The target is a predicted nucleotide-binding protein from Methanopyri, related to the universal stress protein UspA, and the sequence here may be just one domain of it. The site is a mostly helical surface with adjoining loops, mixing hydrophobic side chains with acidic ones.

Target sequence: MTRYVVLLDGSEASFEALEHALEEADEVIGVYLIDCRAFKGLNEDMARALEEFMRQEAELIRETVEKRGAEFEIVRGEGPEAVMEYAREVGADAVVVGVGHIPRFEDITFRRGIEGHVRDVPVVLVPSR

The starting design, a 79-residue minibinder: MSEFERIMRKLEELERRLSPEDREIARILIEILERIQKYRGSERFEKLKNGLKEFIRHFNNPEVKELLEELVEVIEEER

Predicted starting complex, target first:
Amino acid sequence: MTRYVVLLDGSEASFEALEHALEEADEVIGVYLIDCRAFKGLNEDMARALEEFMRQEAELIRETVEKRGAEFEIVRGEGPEAVMEYAREVGADAVVVGVGHIPRFEDITFRRGIEGHVRDVPVVLVPSR
Amino acid sequence: MSEFERIMRKLEELERRLSPEDREIARILIEILERIQKYRGSERFEKLKNGLKEFIRHFNNPEVKELLEELVEVIEEER
């Protein structure tokens, strides 16, 4: 049983990555990252409002993802590392990312290649068409 | 170019002059607003419109707030 996690931000590239994953894996979990780094420096009311706005987008994405036969989860954390931790916890065989259209997830690619310490879950890059 | 696109371009130009905090927020809003255009006229889009109205209540930068308010008016008129 192959399980992929797909990073989704609602972009066309991320949905192309979802389509690729659905063709290749037995189970697909779409993940929307609420990156708490975006809340730094905001007053409490603004941070709450921004997170709620992001959650509303996530629910729109959920509807599309579930109609295509994948599961969907919202992951909240400090940057793309939270997605990699989630992927390891659920036993994913890869994390699938659309290239060039998810700016914050690009950090995972650099860290995997640079730090010498990366979670064992492979990252599959899907180029935009 | 639609009024929505015109206002979005103004937000993009303003982004470059904002404080780092306001710039990060503006970038997030711009990216989300661009991505959700395909849902216009749907219940999904109405939920996001309501979220935008909530955010506008709390936003302090007057130039960004004015553009966001204008954006909401355009969205409501294009129904």
């Amino acid at each position: 049983m192959t399980r992929y996690v797909v990073l989704l931000d609602g972009s066309e590239a991320s949905f192309e990555a979802l389509e690729h994953a659905l063709e290749e894996a037995d189970e697909v979990i779409g993940v929307y990252l609420i990156d708490c780094r975006a809340f730094k420096g905001l007053n409490e009311d603004m941070a709450r409002a921004l997170e709620e706005f992001m959650r509303q987008e996530a629910e729109l994405i959920r509807e599309t993802v579930e109609k295509r036969g994948a599961e969907f989860e919202i992951v909240r954390g400090e940057g793309p590392e939270a997605v990699m931790e989630y992927a390891r916890e659920v036993g994913a065989d890869a994390v699938v990312v659309g290239v060039g259209h998810i700016p914050r997830f690009e950090d995972i690619t650099f860290r995997r290649g640079i730090e010498g310490h990366v979670r064992d879950v492979p990252v599959v890059l899907v180029p935009s068409r | 170019m639609s009024e929505f696109e015109r206002i979005m371009r103004k937000l993009e130009e303003l982004e470059r002059r904002l404080s780092p905090e306001d710039r990060e927020i503006a970038r997030i809003l711009i990216e989300i607003l661009e991505r959700i255009q395909k849902y216009r006229g749907s219940e999904r889009f109405e939920k996001l419109k309501n979220g935008l109205k909530e955010f506008i209540r709390h936003f302090n930068n007057p130039e960004v707030k004015e553009l966001l308010e204008e954006l909401v008016e355009v969205i409501e008129e294009e129904r």

The structures and the changes in binding described here are all computed predictions, not measurements. Binder helices 2 and 3 face the site, and every change is made on the binder. Each mutant is built from, and compared with, the best design so far, which I call the reference.

The first mutant combines R35K and H58N. R35, on helix 2, hydrogen bonds to the backbone of target D9, lies along target D9, G10 and S11, and forms a salt bridge with target E57. H58, on helix 3, rests on target D45 and M46. Predicted binding is weaker. No reliable pose emerges, so the loss cannot be traced to either change.

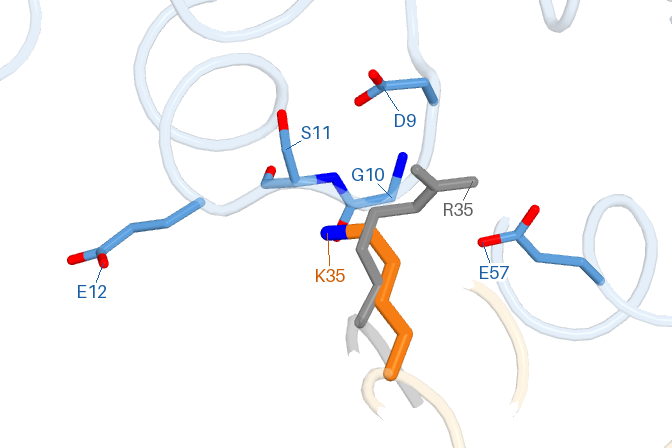
R35K near target D9, G10, S11 and E57, with the mutant laid onto the earlier pose (old side chain gray, new one orange, target residues blue). In every panel, a dashed line is a polar contact in that particular model; the text follows the consensus of the predictions, so the two can differ.

Next come E21T, Y39Q and R44H. On helix 2, E21 grazes target K40 and Y39 leans on target L60. R44, on helix 3, touches target L60 and pairs with target E63. This mutant underperforms in silico. Its placement is too uncertain to read contacts from, though losing an aromatic ring and a salt bridge could plausibly hurt.

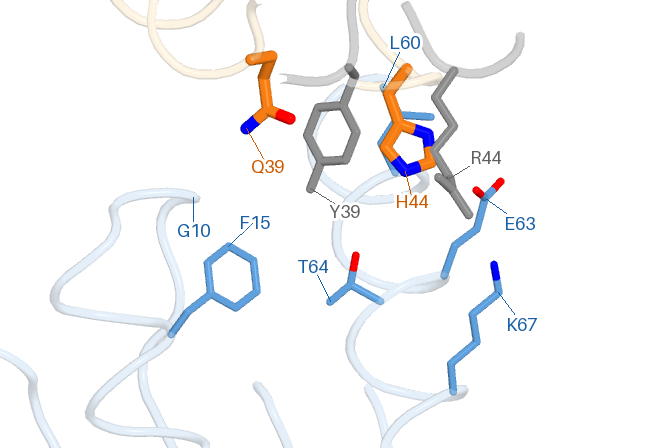
R44H and Y39Q near target L60, E63 and T64.

R35K is now paired with E43H. R35 has its contacts with the target's D9 loop and E57, while loop residue E43 has no steady partner. Computed binding goes up, and this becomes the reference. K35 keeps the D9 hydrogen bond and E57 salt bridge, and H43 hydrogen bonds to target E63. The pose shifts: binder Y39 gains a hydrogen bond to target E57 and binder I25 reaches target M46, while binder E24 loses its salt bridge to target R104. Removing a negative charge near E63 may help, but neither change is tested alone.

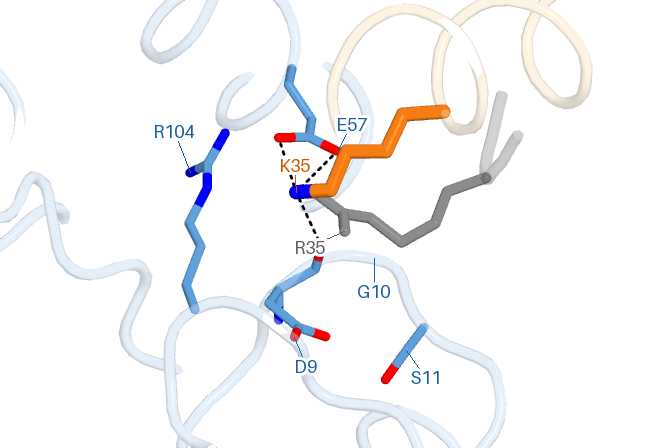
R35K beside target D9, G10, S11 and E57.

Another mutant carries E31D and F55K. E31, on helix 2, touches target P103 and hydrogen bonds to the backbone of target R104. F55, on helix 3, covers target L42, M46, A49 and L50. Predicted affinity decreases. The binder adopts a different pose, with D31 lacking a steady contact and K55 hydrogen bonding to the backbone of target R37 and K40. A charged lysine is probably a poor substitute on that hydrophobic patch.

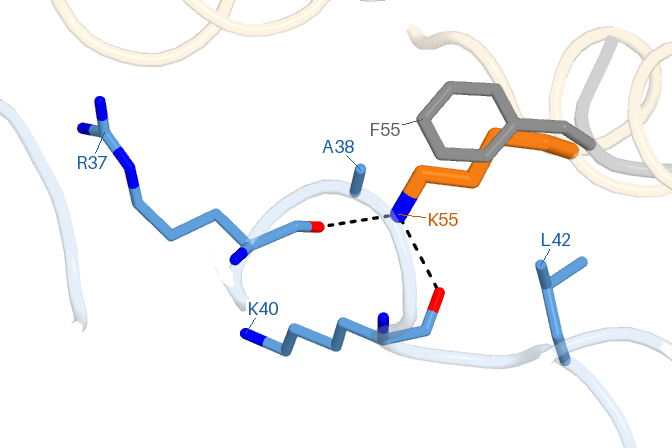
F55K near target R37, A38, K40 and L42, with the old binder laid onto the new pose.

I25V, K35R and E54R go in together. I25, on helix 2, contacts target L42 and M46, K35 engages target D9 and E57, and E54, on helix 3, sits against target A49. The set is predicted to destabilize the complex. V25 hardly reaches L42, R35 keeps both polar interactions, and R54 pairs with target E52, while binder F55 loses A49. Lost hydrophobic contact may outweigh the new salt bridge.

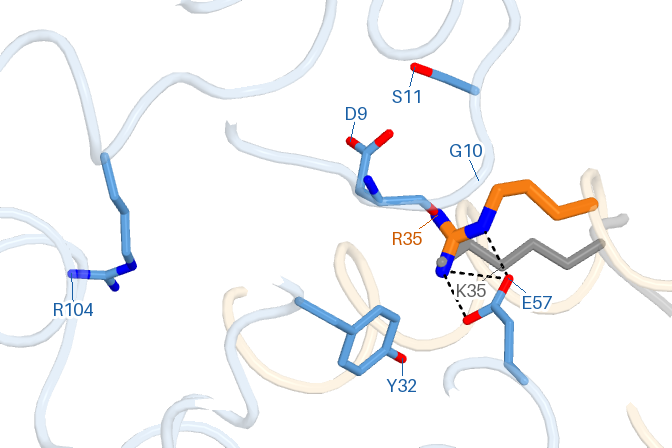
K35R beside target D9, G10 and E57.

L48M changes a helix 3 leucine lying against target F53, Q56 and E57. Predicted binding is stronger, so M48 is carried forward. It touches the same residues, while binder R44 gains contact with Q56 and loses its salt bridge to target E63. The flexible, unbranched methionine may simply fit this space better.

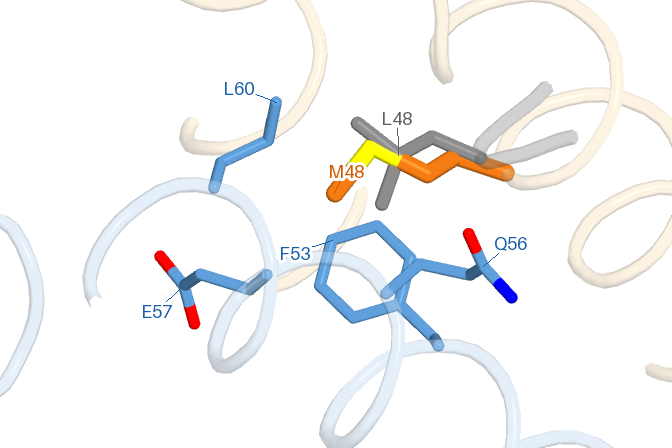
L48M among target F53, Q56, E57 and L60.

F59L replaces a loop phenylalanine that rests on target M46. Computed binding is essentially unchanged, and the reference stays. L59 only brushes M46, which suggests the ring's contact contributes little.

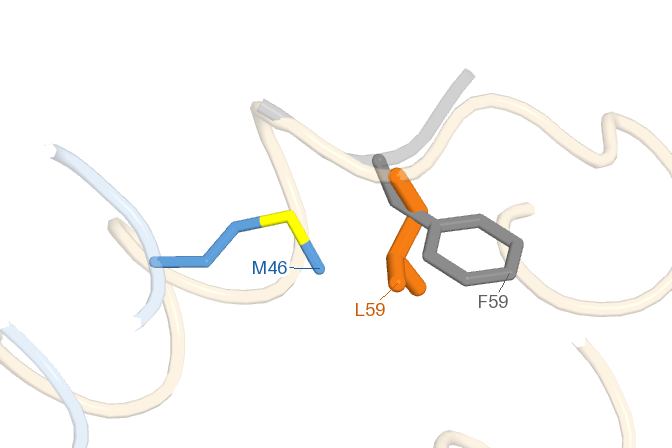
F59L next to target M46.

F59M puts methionine in place of the same ring on target M46. Predicted affinity holds about level, and F59 is retained. M59 makes only glancing contact, and binder H58 trades M46 for a backbone hydrogen bond with target N43. This edge of the interface looks tolerant.

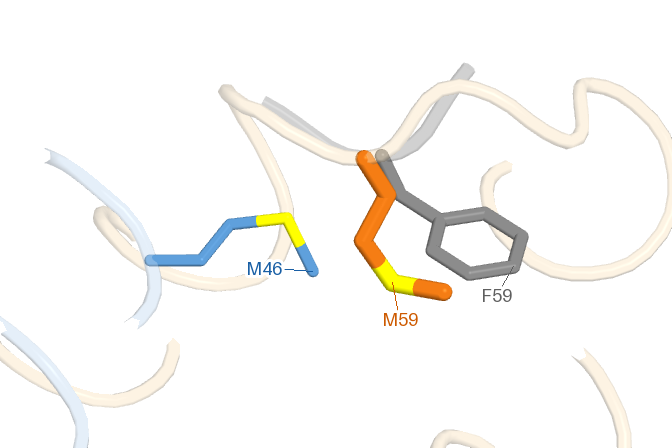
F59M next to target M46.

I32M alters a helix 2 residue seated on target L50 and F53. The mutant outperforms the reference in silico and replaces it. M32 keeps both partners, and binder K35 now also lies against F53. A longer, more adaptable side chain likely fills this hydrophobic area better.

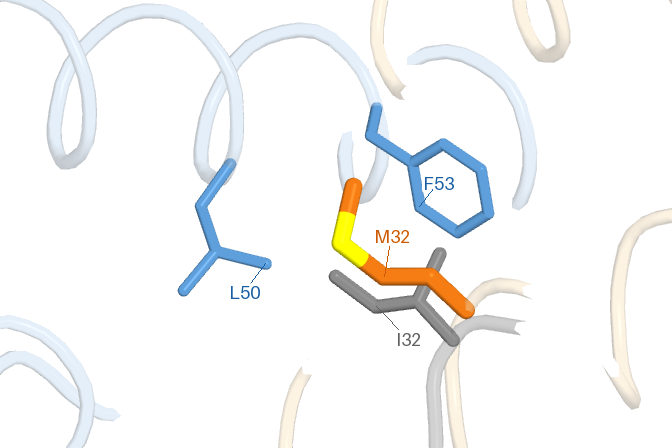
I32M against target L50 and F53.

L29M changes a helix 2 residue that has no steady target contact in the current pose. Predicted binding stays about the same, and the change is not kept. M29 finds no partner either, and although binder I28 loses touch with target L42, that appears to cost little.

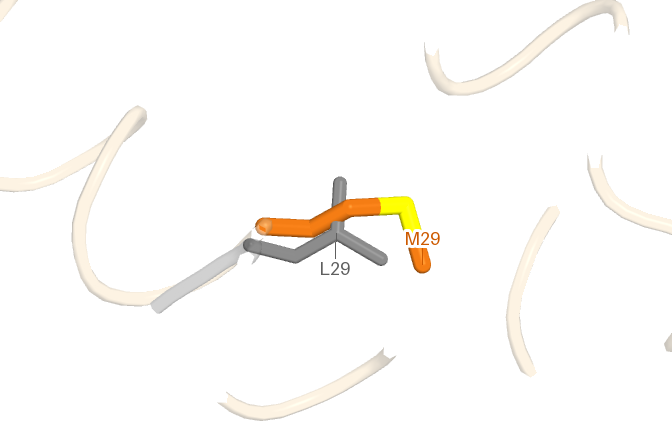
L29M, with no target residue close enough to be drawn.

Y39R replaces the tyrosine that hydrogen bonds to target E57 and lies against both E57 and L60. Computed binding goes down. R39 keeps only the L60 contact. Arginine might seem a natural partner for glutamate, but no salt bridge forms, and the ring probably places its hydroxyl in a way arginine cannot copy.

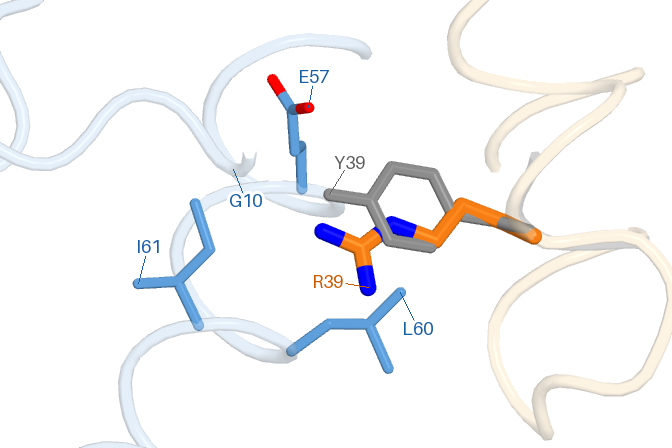
Y39R near target E57, L60 and I61.

K47H swaps a helix 3 lysine that touches target Q56. In silico the mutant performs on a par with the reference, which stands. H47 touches Q56 too, so the positive charge seems dispensable.

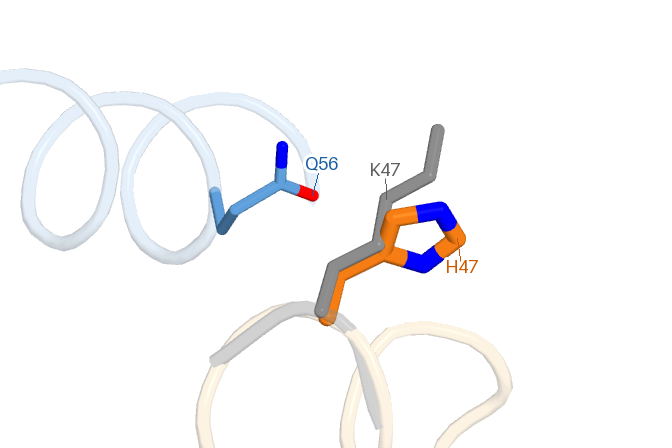
K47H beside target Q56.

E31I changes a glutamate that by now only grazes target R104. Predicted affinity shows no real change, and E31 stays. I31 just skims target E106, apparently too far out to bury much hydrophobic surface.

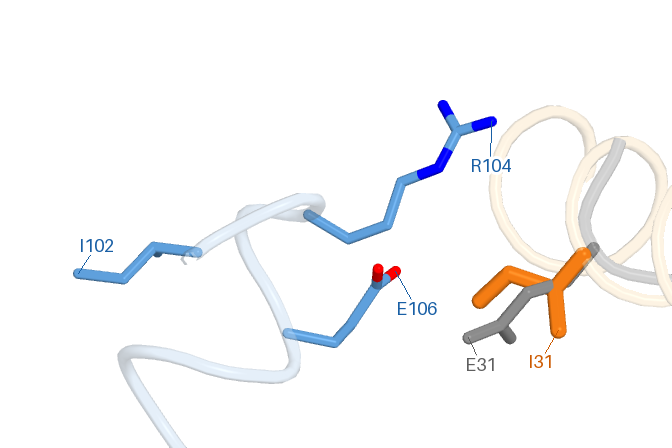
E31I near target I102, R104 and E106.

The next mutant combines I28F, E54D and F55N. I28, on helix 2, contacts target L42 and L50, E54 touches target A49, and F55 spans target L42, M46, A49 and L50. Predicted binding is much weaker. F28 lies on M46 and L50, D54 has no steady contact, and N55 scarcely meets A49. Binder H58 also comes off target D45 and M46. Stripping the ring from position 55 is a likely cause, though the changes are not separated here.

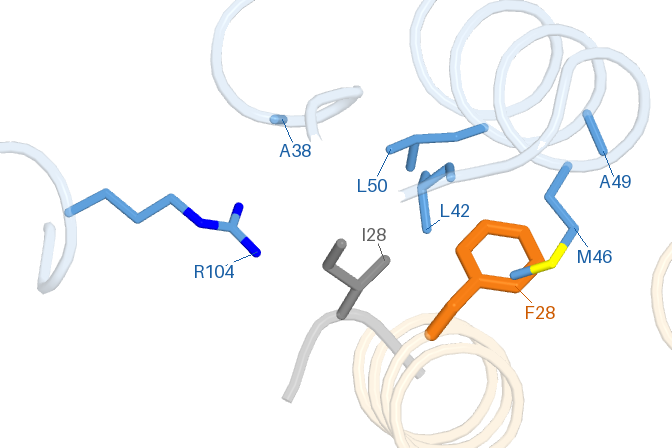
I28F among target L42, M46, A49 and L50.

K47L puts leucine in place of the lysine beside target Q56. Computed binding neither rises nor falls appreciably, so K47 remains. L47 keeps the contact, as histidine does, suggesting that this spot cares little about side chain chemistry.

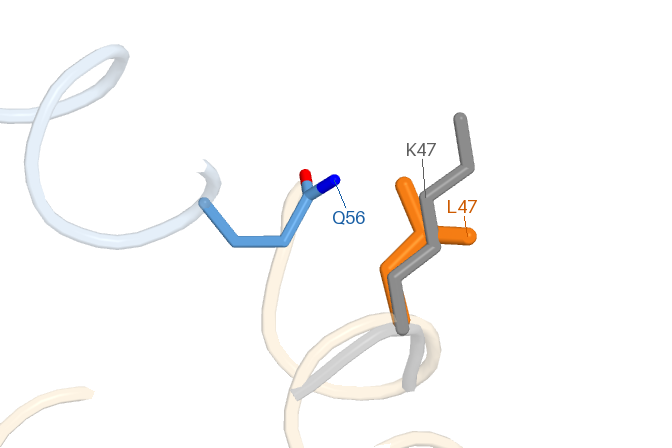
K47L beside target Q56.

M32T replaces the methionine on target L50 and F53. Predicted affinity decreases. T32 touches target F53 and E57 but not L50, and binder K35 loses F53. Threonine is probably too short and polar, which fits methionine also beating the shorter isoleucine.

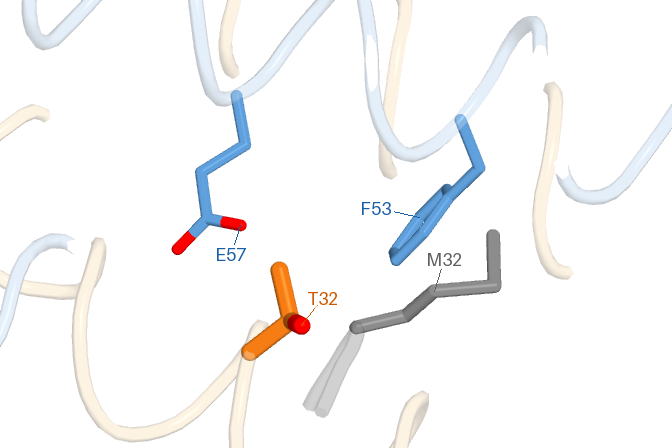
M32T near target F53 and E57, with the old binder laid onto the new pose.

I28F is then made alone, replacing the isoleucine on target L42 and L50. It is predicted to destabilize the complex. F28 keeps L50 and reaches target A38 and F105, and binder L52 gains target F53, but binder K35 loses F53 and binder F59 loses target M46. The bulky ring may disturb how the helices sit. The drop is smaller than with E54D and F55N included, so that pair likely adds its own cost.

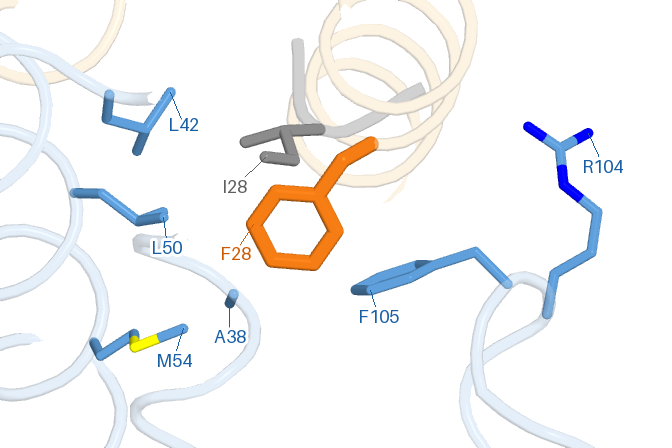
I28F among target A38, L42, L50 and F105.

I25N, I28L and Y39H all fall on helix 2. I25 contacts target L42 and M46, I28 contacts target L42 and L50, and Y39 engages target E57 and L60. Computed binding goes down sharply. H39 preserves the tyrosine's contacts, including the hydrogen bond, but N25 barely reaches L42 and L28 keeps only L50. Binder F55 and F59 lose target A49 and M46, respectively. I suspect the polar asparagine on a hydrophobic surface, though it is not isolated.

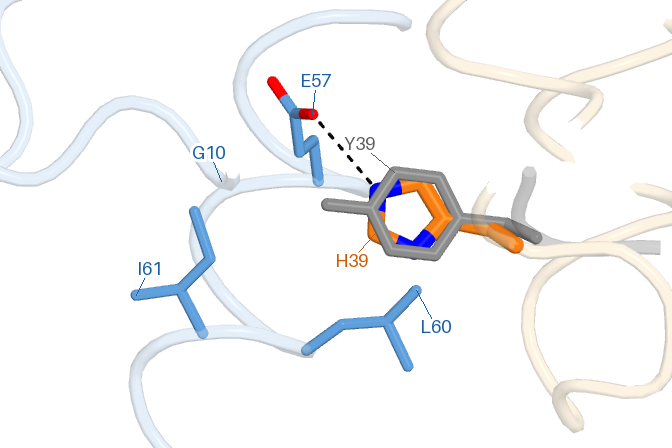
Y39H near target E57, L60 and I61.

Another mutant brings together I36L, K38Q and G51A. On helix 2, I36 touches target F53 and K38 hydrogen bonds to the backbone of target G10. G51, on helix 3, grazes target A49. Predicted binding is stronger, making this the new reference. L36 pulls back from F53, Q38 keeps the hydrogen bond, and A51 settles against target E52 and F53. Binder L52 also reaches F53, and binder R44 regains its salt bridge to target E63, although binder E31 ends up near the like-charged target E106. Alanine may fill a gap and steady the helix, but the gain belongs to the set.

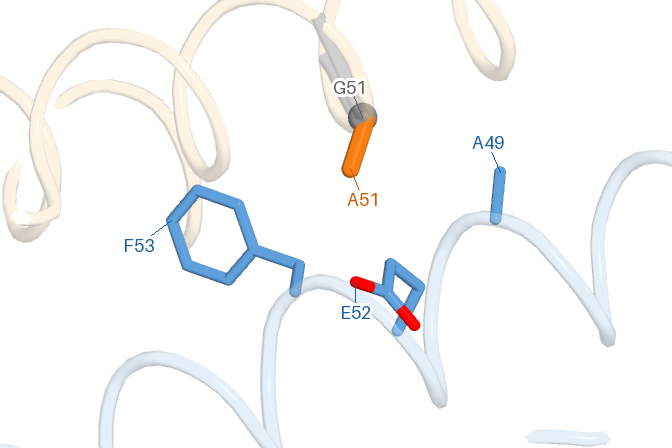
G51A beside target A49, E52 and F53.

That mutant is the best design overall, with a confidently modelled interface and much stronger predicted binding than the start. It carries I32M, R35K, I36L, K38Q, E43H, L48M and G51A.

Its sequence: MSEFERIMRKLEELERRLSPEDREIARILIEMLEKLQQYRGSHRFEKMKNALKEFIRHFNNPEVKELLEELVEVIEEER

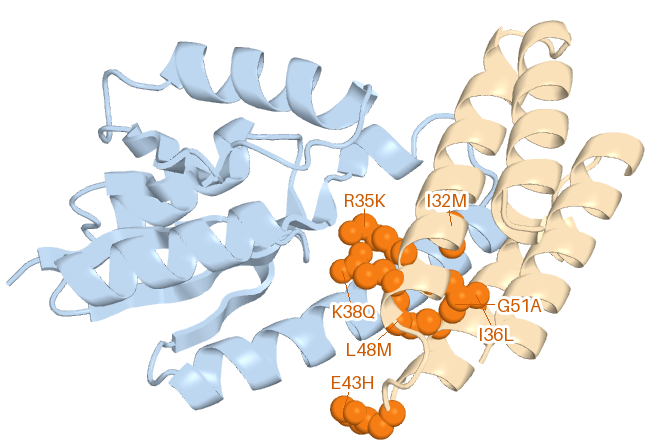
The final complex, with the target pale blue, the binder pale orange and the side chains that differ from the start shown as orange spheres.

For this target, the predictions favor hydrophobic cover over L42, M46, L50 and F53. The clearest evidence is for methionine at binder positions 32 and 48, both against target F53, since each raises predicted affinity on its own. Binder I25 and F55 cover target L42 and M46, and A51 fits beside F53, though these positions are only changed in combinations. At binder position 28, isoleucine is preferred to the bulkier phenylalanine.

Around that core, the predictions favor well-placed polar groups. Binder K35 and Y39 meet target E57, H43 and R44 meet target E63, and K35 and Q38 hydrogen bond to the backbone of target D9 and G10. Binder positions 29, 31, 47 and 59 tolerate the substitutions tried. What to avoid, by these predictions, is a small or polar side chain at 25, 32 or 55, phenylalanine at 28, and arginine in place of Y39, however well its charge seems to match the target.